# Designing a nanobody against LYR motif-containing protein 2

A largely helical surface that mixes aromatic and aliphatic side chains with charged and polar ones poses a problem of balance. Covering its nonpolar groups is favorable, but any polar group that loses its water in the process needs a new partner. Here that surface belongs to LYR motif-containing protein 2 from Orbiculariae, and the binder is a nanobody (VHH). All structures and binding outcomes below are computational predictions, not measurements.

Target sequence, possibly one domain of the protein: MTASSKQTLTLTKFLLRSKTLKLYRDILRTIKRIPNKEHQAELKSWVRRDFENNKHLTNEDAIKYNLNRGKSFYEELLSSLNLAVS

Starting nanobody: QVQLVESGGGSVQAGGSLRLSCAASGQTSSIFAMGWFRQAPGKEREGVAALSSNGRNPYYADSVKGRFTVSLDNAKNTVYLQMNSLKPEDTALYYCAAAGRPPILRYSPARYDYWGQGTQVTVSA

The predicted pose of the binder on its target:
Amino acid sequence: MTASSKQTLTLTKFLLRSKTLKLYRDILRTIKRIPNKEHQAELKSWVRRDFENNKHLTNEDAIKYNLNRGKSFYEELLSSLNLAVS
Amino acid sequence: QVQLVESGGGSVQAGGSLRLSCAASGQTSSIFAMGWFRQAPGKEREGVAALSSNGRNPYYADSVKGRFTVSLDNAKNTVYLQMNSLKPEDTALYYCAAAGRPPILRYSPARYDYWGQGTQVTVSA
Repeated sequence: MTASSKQTLTLTKFLLRSKTLKLYRDILRTIKRIPNKEHQAELKSWVRRDFENNKHLTNEDAIKYNLNRGKSFYEELLSSLNLAVS
Repeated sequence: QVQLVESGGGSVQAGGSLRLSCAASGQTSSIFAMGWFRQAPGKEREGVAALSSNGRNPYYADSVKGRFTVSLDNAKNTVYLQMNSLKPEDTALYYCAAAGRPPILRYSPARYDYWGQGTQVTVSA
């Protein structure tokens, strides 16, 4: 029971970190769709720095907050690219 | 928390020049881009020029390209807008704005988190 509870909490943080990593990779891939290459490079650099600054978070609530912040950025990125294409 | 203070507005005859300044203070390390917007009476606020906080990658609206230059003082968090060959159509309230994360659309006011009070630019025929 106790060992199972610890494993569950550890697994939860692992899954949150895995989702965060996937999100950052998806964001970096999607940024490649930006036509202006200098602006694309600027955004890519910022996203990488933000990821590096936050990849070692250990508090579960902090990890969740960072993931939600990244999801919001990704939604904005997708919305902006769709407007530019239409 | 960032505060922006514009200066340098005024009246000038067509063909003249003005230089706007915008000083940022507070948590300025969180600024990733600064830009200039303008709003003429009865018109929507439009992006004029923008610059990354590292002083690179300028953006200009088509209507001001070749006439306006945006620049950053590397020692300060102060952005400038040099406005040359001014036209009556440039008459507007000019706002300084700053973004706490890189704006995906640099011309969109919705992507900027901090705003100054505005400085009036009036260009007489």

Numbering is sequential along each chain and follows no antibody scheme. Each round edits the best nanobody so far, called the reference. Edited positions and the CDR loops always belong to the binder.

## Round 1

The edits are F to Y at position 32 in CDR1 and L to R at position 105 in CDR3. The starting design has no reliable placement on the target, so its contacts are unknown.

The variant ranks higher and becomes the reference. Y32 rests against target W46, while R105 hydrogen-bonds to the backbone of target S79 and lies against S80. Both edits add hydrogen-bonding groups, which may help define the placement, but their contributions cannot be separated.

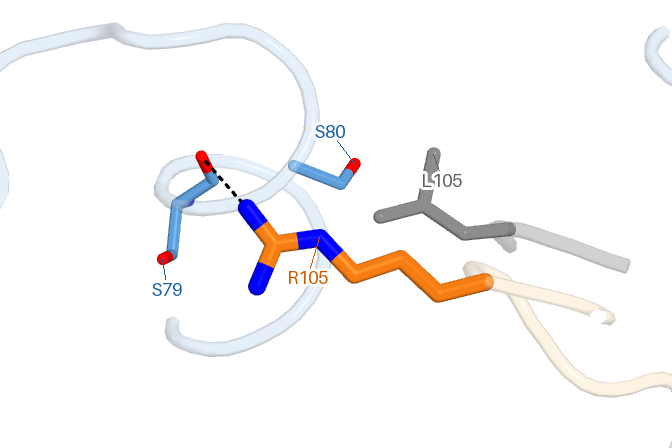
L to R at position 105 beside target S79 and S80, with the old side chain gray, the new one orange and target residues blue. These views use one predicted model apiece and draw its polar contacts as dashes; the description keeps to bonds found in a majority of the models.

## Round 2

Three CDR3 arginines change: R to Y at position 105, R to T at position 106 and R to K at position 111. In the reference, R105 meets target S79 and S80, R106 touches target H39, and R111 forms a salt bridge with target E76.

Predicted affinity decreases sharply, and no dependable complex emerges. Removing two positive charges and shortening a third side chain probably suits this glutamate-rich site poorly.

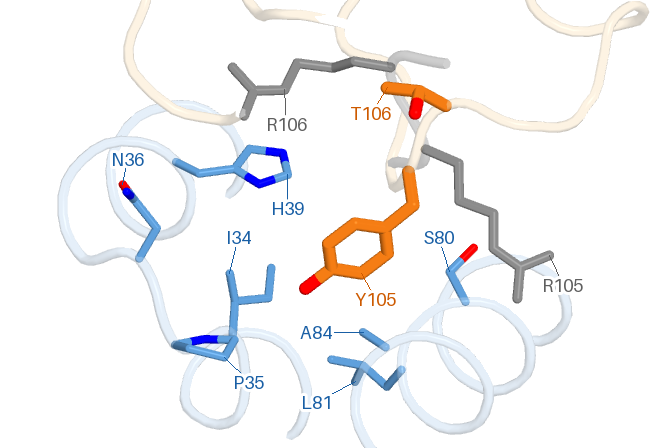
R to Y at position 105 and R to T at position 106, near target H39 and S80.

## Round 3

This round combines R to Y at position 56 and N to R at position 57 in CDR2 with R to S at position 101 in CDR3. N57 lies against target E38, which R56 only grazes. R101 contacts target W46 and F73 and pairs with E76.

The variant ranks far lower and cannot be placed reliably. Serine has neither the reach nor the charge of R101, a plausible cause, although the CDR2 edits may contribute.

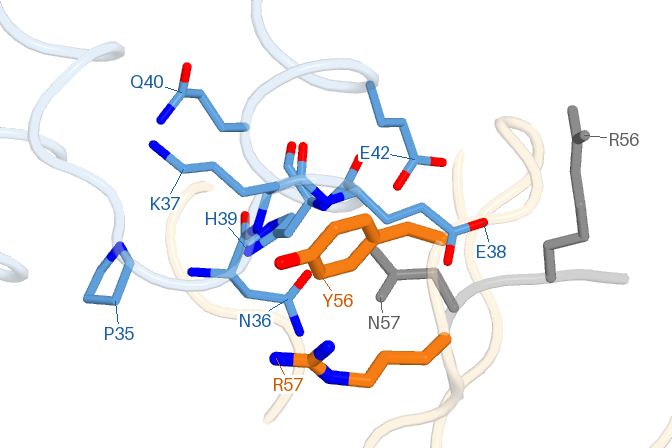
N to R at position 57 and R to Y at position 56, overlaid on the reference pose near target E38 and E42.

## Round 4

The edits are Y to N at position 32 and I to H at position 104. Y32 touches target W46, and I104, in CDR3, sits among target L43, F73, E76 and L77.

A large decrease in predicted affinity follows, leaving the binding geometry uncertain. Histidine brings polar nitrogens into a mostly hydrophobic patch, and asparagine removes a ring from beside the tryptophan. Either could be costly.

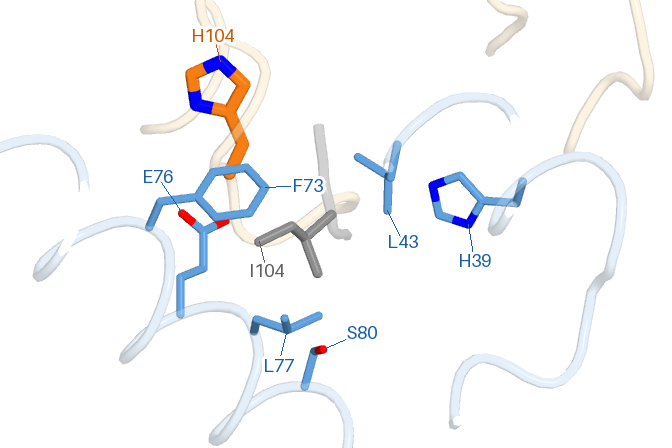
I to H at position 104, overlaid on the reference pose among target L43, F73, E76 and L77.

## Round 5

R to T at position 101 accompanies I to H at position 104. Both original residues contact target F73 and E76, and between them they also cover W46, L43 and L77.

This pair ranks far below the reference, with no trustworthy placement. Threonine cannot form the salt bridge and histidine is more polar than isoleucine, so charge pairing and hydrophobic packing probably suffer together.

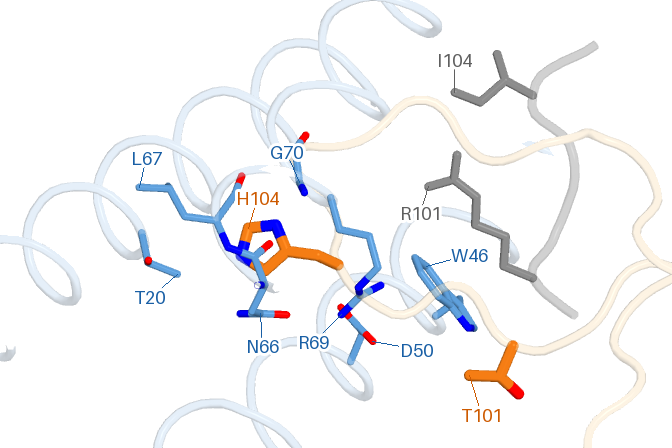
I to H at position 104 and R to T at position 101, overlaid on the reference pose with target W46, D50 and R69.

## Round 6

The edits are R to F at position 101, P to W at position 102 and R to K at position 111. Both arginines pair with target E76, and P102 fits against target E42, L43 and W46.

Predicted affinity decreases greatly, and the complex is unresolved. Although the target offers aromatic partners, two large rings may not fit here, and phenylalanine gives up a salt bridge.

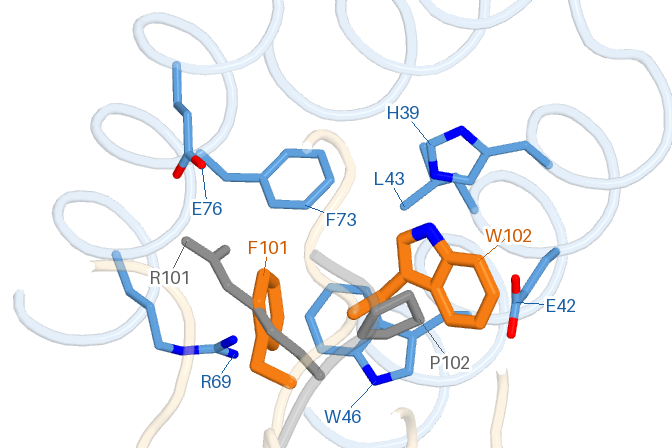
P to W at position 102 and R to F at position 101, near target L43, W46, F73 and E76.

## Round 7

CDR2 receives S to G at position 52, N to S at position 54 and N to S at position 57. Beforehand, S52 hydrogen-bonds to target E42, N54 has no consistent partner, and N57 touches target E38.

Predicted affinity increases, and all three edits carry forward. S54 now lies against target E42 and supplies the hydrogen bond, while G52 only brushes that glutamate and binder P102 loses contact with it. S57 still touches target E38. Smaller side chains may let the loop settle closer to both acids; in the new reference, R56 forms a salt bridge with target E38.

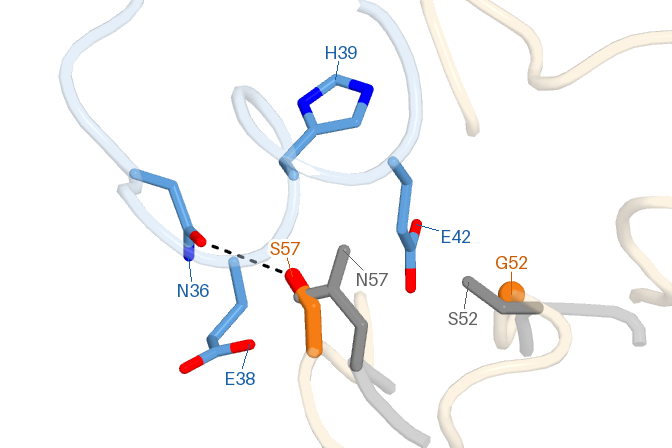
N to S at position 57 and S to G at position 52, near target E38 and E42.

## Round 8

Two tyrosines enter: R to Y at position 56 and I to Y at position 104. R56 pairs with target E38, and I104 occupies the patch around target L43, F73 and L77.

The design ranks much lower and has no well-defined binding mode. Tyrosine may be too long and polar for the isoleucine's place, with the loss of the CDR2 charge adding to the cost.

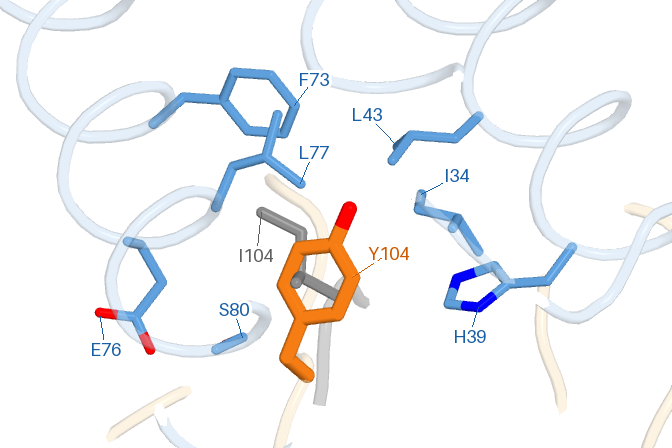
I to Y at position 104 among target L43, F73, E76 and L77.

## Round 9

The edits are P to L at position 102 and R to K at position 111. P102 contacts target L43 and W46, and R111 pairs with target E76.

Predicted affinity decreases steeply, and new contacts cannot be assigned. Preserving hydrophobicity and charge is evidently not enough. Proline may hold CDR3 in shape, or lysine may fail to reproduce arginine's reach and hydrogen-bond geometry.

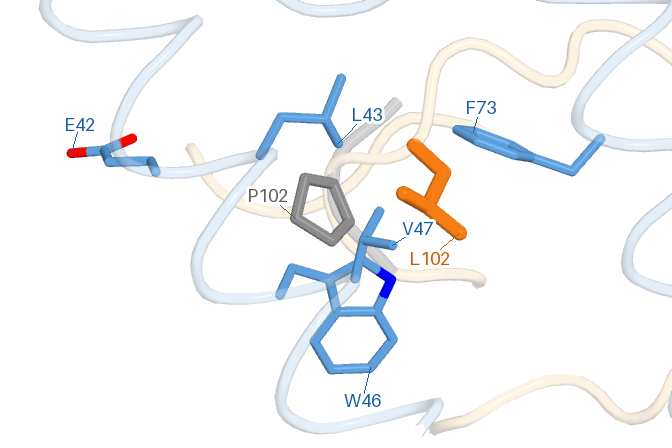
P to L at position 102 beside target L43 and W46.

## Round 10

Y to H at position 32 comes with P to S at position 103. In the current reference, Y32 touches target W46 and hydrogen-bonds to target R49. The backbone of P103 hydrogen-bonds to target H39.

The result ranks far lower, without a credible placement. Histidine may fall short of the tyrosine hydroxyl's partner. Serine could keep a backbone hydrogen bond, but probably loosens the loop that presents it.

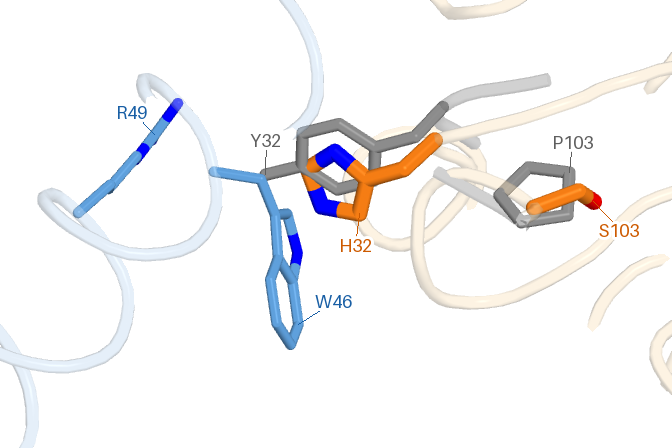
Y to H at position 32 and P to S at position 103, with target W46 and R49.

## Round 11

Two starting residues return through S to N at position 54 and R to L at position 105. S54 hydrogen-bonds to target E42, while R105 hydrogen-bonds to target S79 and contacts S80.

Predicted affinity decreases greatly, and the placement becomes uncertain. N54 is compatible with a defined complex in round 1, so suspicion falls more on leucine, whose side chain cannot hydrogen-bond to the target serines.

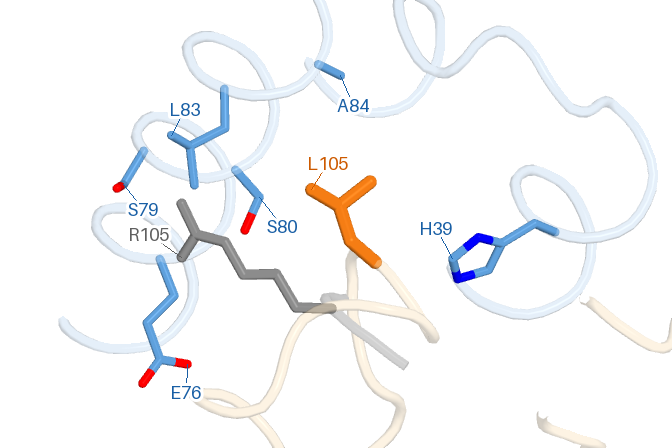
R to L at position 105 near target S79 and S80.

## Round 12

The edits are R to Y at position 56 and S to N at position 57. Both original residues lie against target E38, with R56 providing a salt bridge.

The variant ranks lower, though it keeps a defined complex. Both new residues touch target E38, N57 adds a hydrogen bond to target N36, and Y32 gains packing against target R49. These gains apparently do not offset losing the salt bridge and the packing of S54 against target E42. Since Y56 permits a defined complex here, the larger loss in round 8 probably involves position 104.

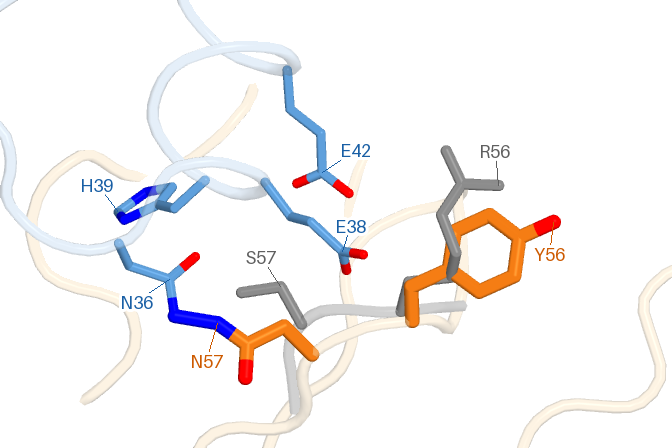
S to N at position 57 and R to Y at position 56, near target N36 and E38.

## Round 13

This round makes Y to F at position 32 and R to L at position 101. Both original residues touch target W46; Y32 also hydrogen-bonds to target R49, and R101 reaches target F73 and E76.

It ranks far below the reference, with no clear docking arrangement. Both replacements keep nonpolar surface but discard a polar group, suggesting that packing alone is insufficient around the tryptophan.

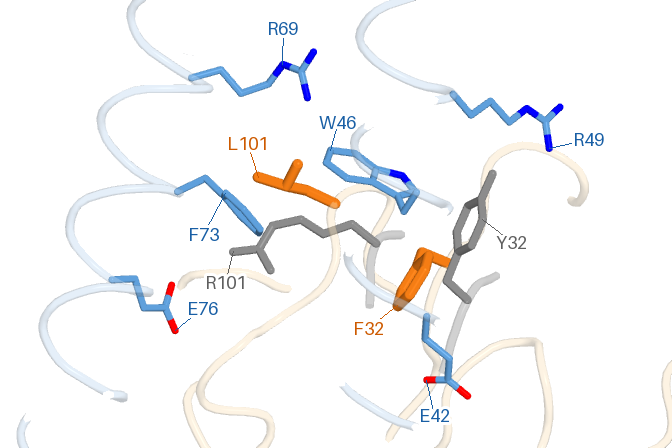
R to L at position 101 and Y to F at position 32, near target W46, R49, F73 and E76.

## Round 14

The edits are R to G at position 56, S to N at position 57 and R to S at position 101. R56 and S57 contact target E38, while R101 spans target W46, F73 and E76.

Predicted affinity decreases sharply, and the interface cannot be modelled reliably. Removing salt bridges from two different loops at once is a likely explanation.

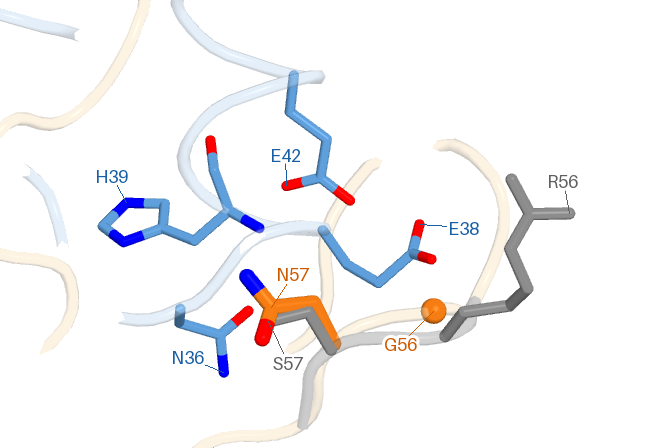
S to N at position 57 and R to G at position 56, overlaid on the reference pose near target N36 and E38.

## Round 15

S to D at position 54 joins R to P at position 101. S54 hydrogen-bonds to target E42, and R101 lies along target W46 and F73 while pairing with E76.

The variant ranks much lower, its position on the target unresolved. Aspartate probably repels the glutamate, while proline removes a positive charge and may distort CDR3 by making three prolines in a row.

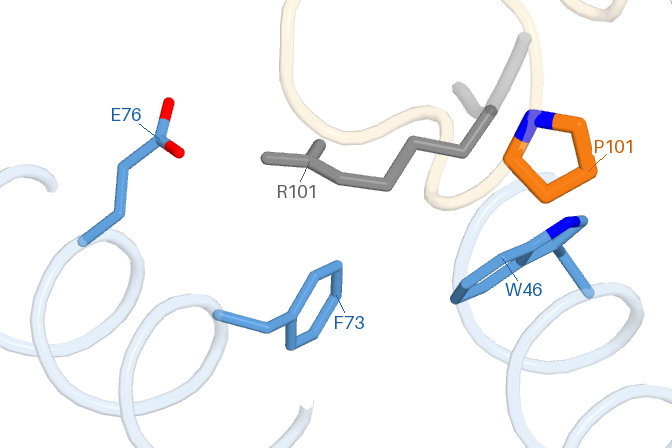
R to P at position 101, overlaid on the reference pose beside target W46, F73 and E76.

## Round 16

The edits are R to E at position 105 and R to A at position 106. R105 engages target S79 and S80, and R106 rests against target H39.

There is a large decrease in predicted affinity, with no reliable complex to inspect. Trading two positive charges for a negative one probably disfavors approach to this acidic site, and alanine offers the histidine little surface.

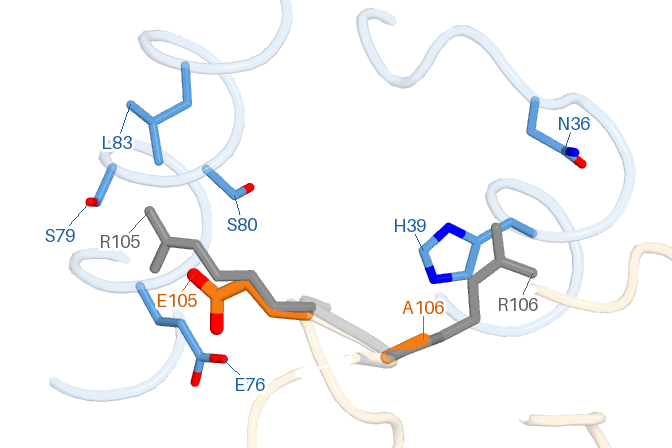
R to E at position 105 and R to A at position 106, overlaid on the reference pose near target H39, E76, S79 and S80.

## Round 17

G to R at position 52 is paired with R to N at position 101. G52 makes only marginal contact with target E42, whereas R101 engages target W46, F73 and E76.

The design ranks far lower and lacks a settled placement. Net charge is unchanged, which suggests that the arginine's location matters, although crowding at position 52 could also be responsible.

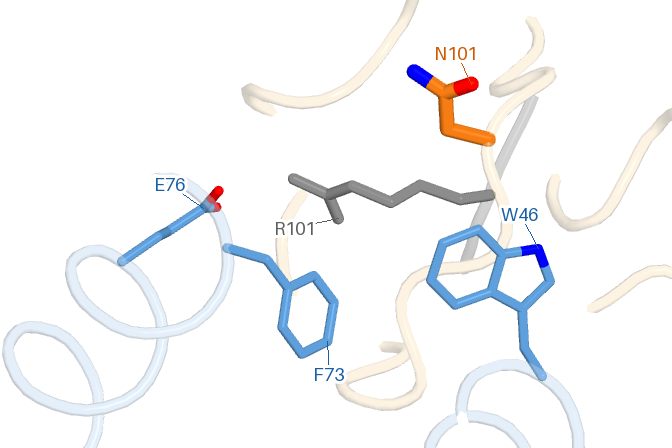
R to N at position 101, overlaid on the reference pose beside target W46, F73 and E76.

## Round 18

CDR3 receives G to A at position 100 and S to D at position 108. G100 just brushes target W46, and S108 has no persistent target contact.

The variant ranks higher and becomes the reference. A100 still only grazes target W46, and D108 finds no steady partner on the target, so the contacts do not explain the gain. Alanine might reduce the loop's flexibility, but that is conjecture.

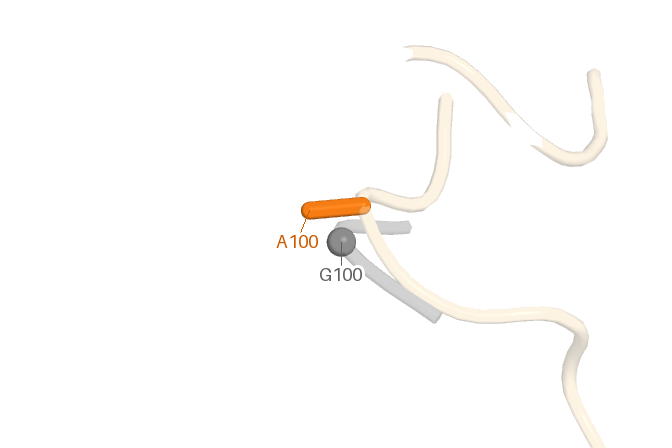
G to A at position 100, with no target residue close enough to draw.

## Round 19

The edits are Y to E at position 32, G to L at position 52 and R to K at position 101. Y32 engages target W46 and R49, G52 skims target E42, and R101 contacts target W46, F73 and E76.

Predicted affinity decreases greatly, although the complex remains defined. E32 touches and hydrogen-bonds to target W46 and forms a salt bridge with R49, and L52 lies against target E42. K101 keeps target W46 but loses F73 and E76.

Elsewhere, backbone hydrogen bonds appear between R56 and target E42 and between I104 and target E76. R56 loses its packing against target E38, and P103 its bond to target H39. The lost contacts, perhaps with the cost of desolvating E32, seem to outweigh the new ones.

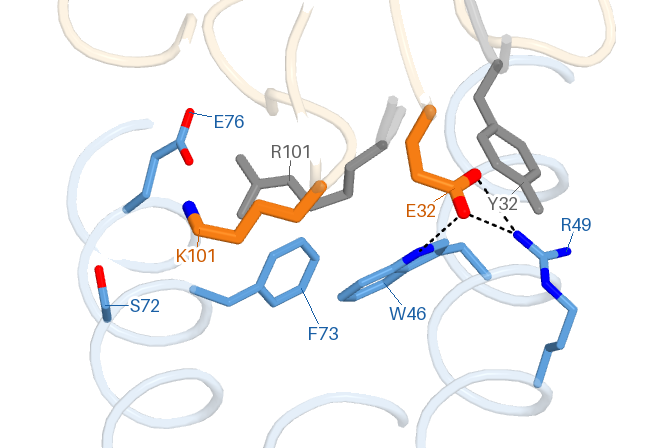
R to K at position 101 and Y to E at position 32, near target W46, R49, F73 and E76.

## The final design and what the predictions favor

The best design is the reference from round 18, which differs from the start by Y32, G52, S54, S57, A100, R105 and D108. It ranks far higher than the starting nanobody, and its interface is predicted with moderate confidence.

Final nanobody: QVQLVESGGGSVQAGGSLRLSCAASGQTSSIYAMGWFRQAPGKEREGVAALGSSGRSPYYADSVKGRFTVSLDNAKNTVYLQMNSLKPEDTALYYCAAAARPPIRRYDPARYDYWGQGTQVTVSA

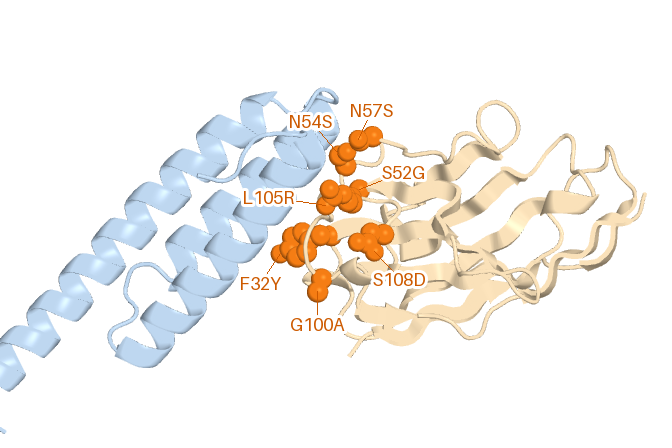
The final complex, with the target pale blue, the binder pale orange and side chains that differ from the start as orange spheres.

The predictions favor a compact hydrophobic center surrounded by arginines and hydroxyl groups. Every round changes several residues, so preferences at individual positions remain inferences.

CDR3 carries most of the interface. A branched aliphatic residue, I104, fits against target L43, F73 and L77. Prolines at positions 102 and 103 supply packing against target L43 and W46 and a backbone hydrogen bond to target H39. Arginine at position 101 both covers the target's aromatic rings and pairs with its E76, and every variant replacing it ranks far lower, even one with lysine. Arginines at positions 105, 106 and 111 serve target S79, H39 and E76, respectively.

In the other loops, the predictions favor tyrosine at position 32 for target W46 and R49, arginine at position 56 for target E38, and small residues at positions 52, 54 and 57, with S54 hydrogen-bonding to target E42. They argue against removing the interface arginines, replacing the paired prolines, putting polar or bulky rings at position 104, and placing acids directly against the target's glutamates.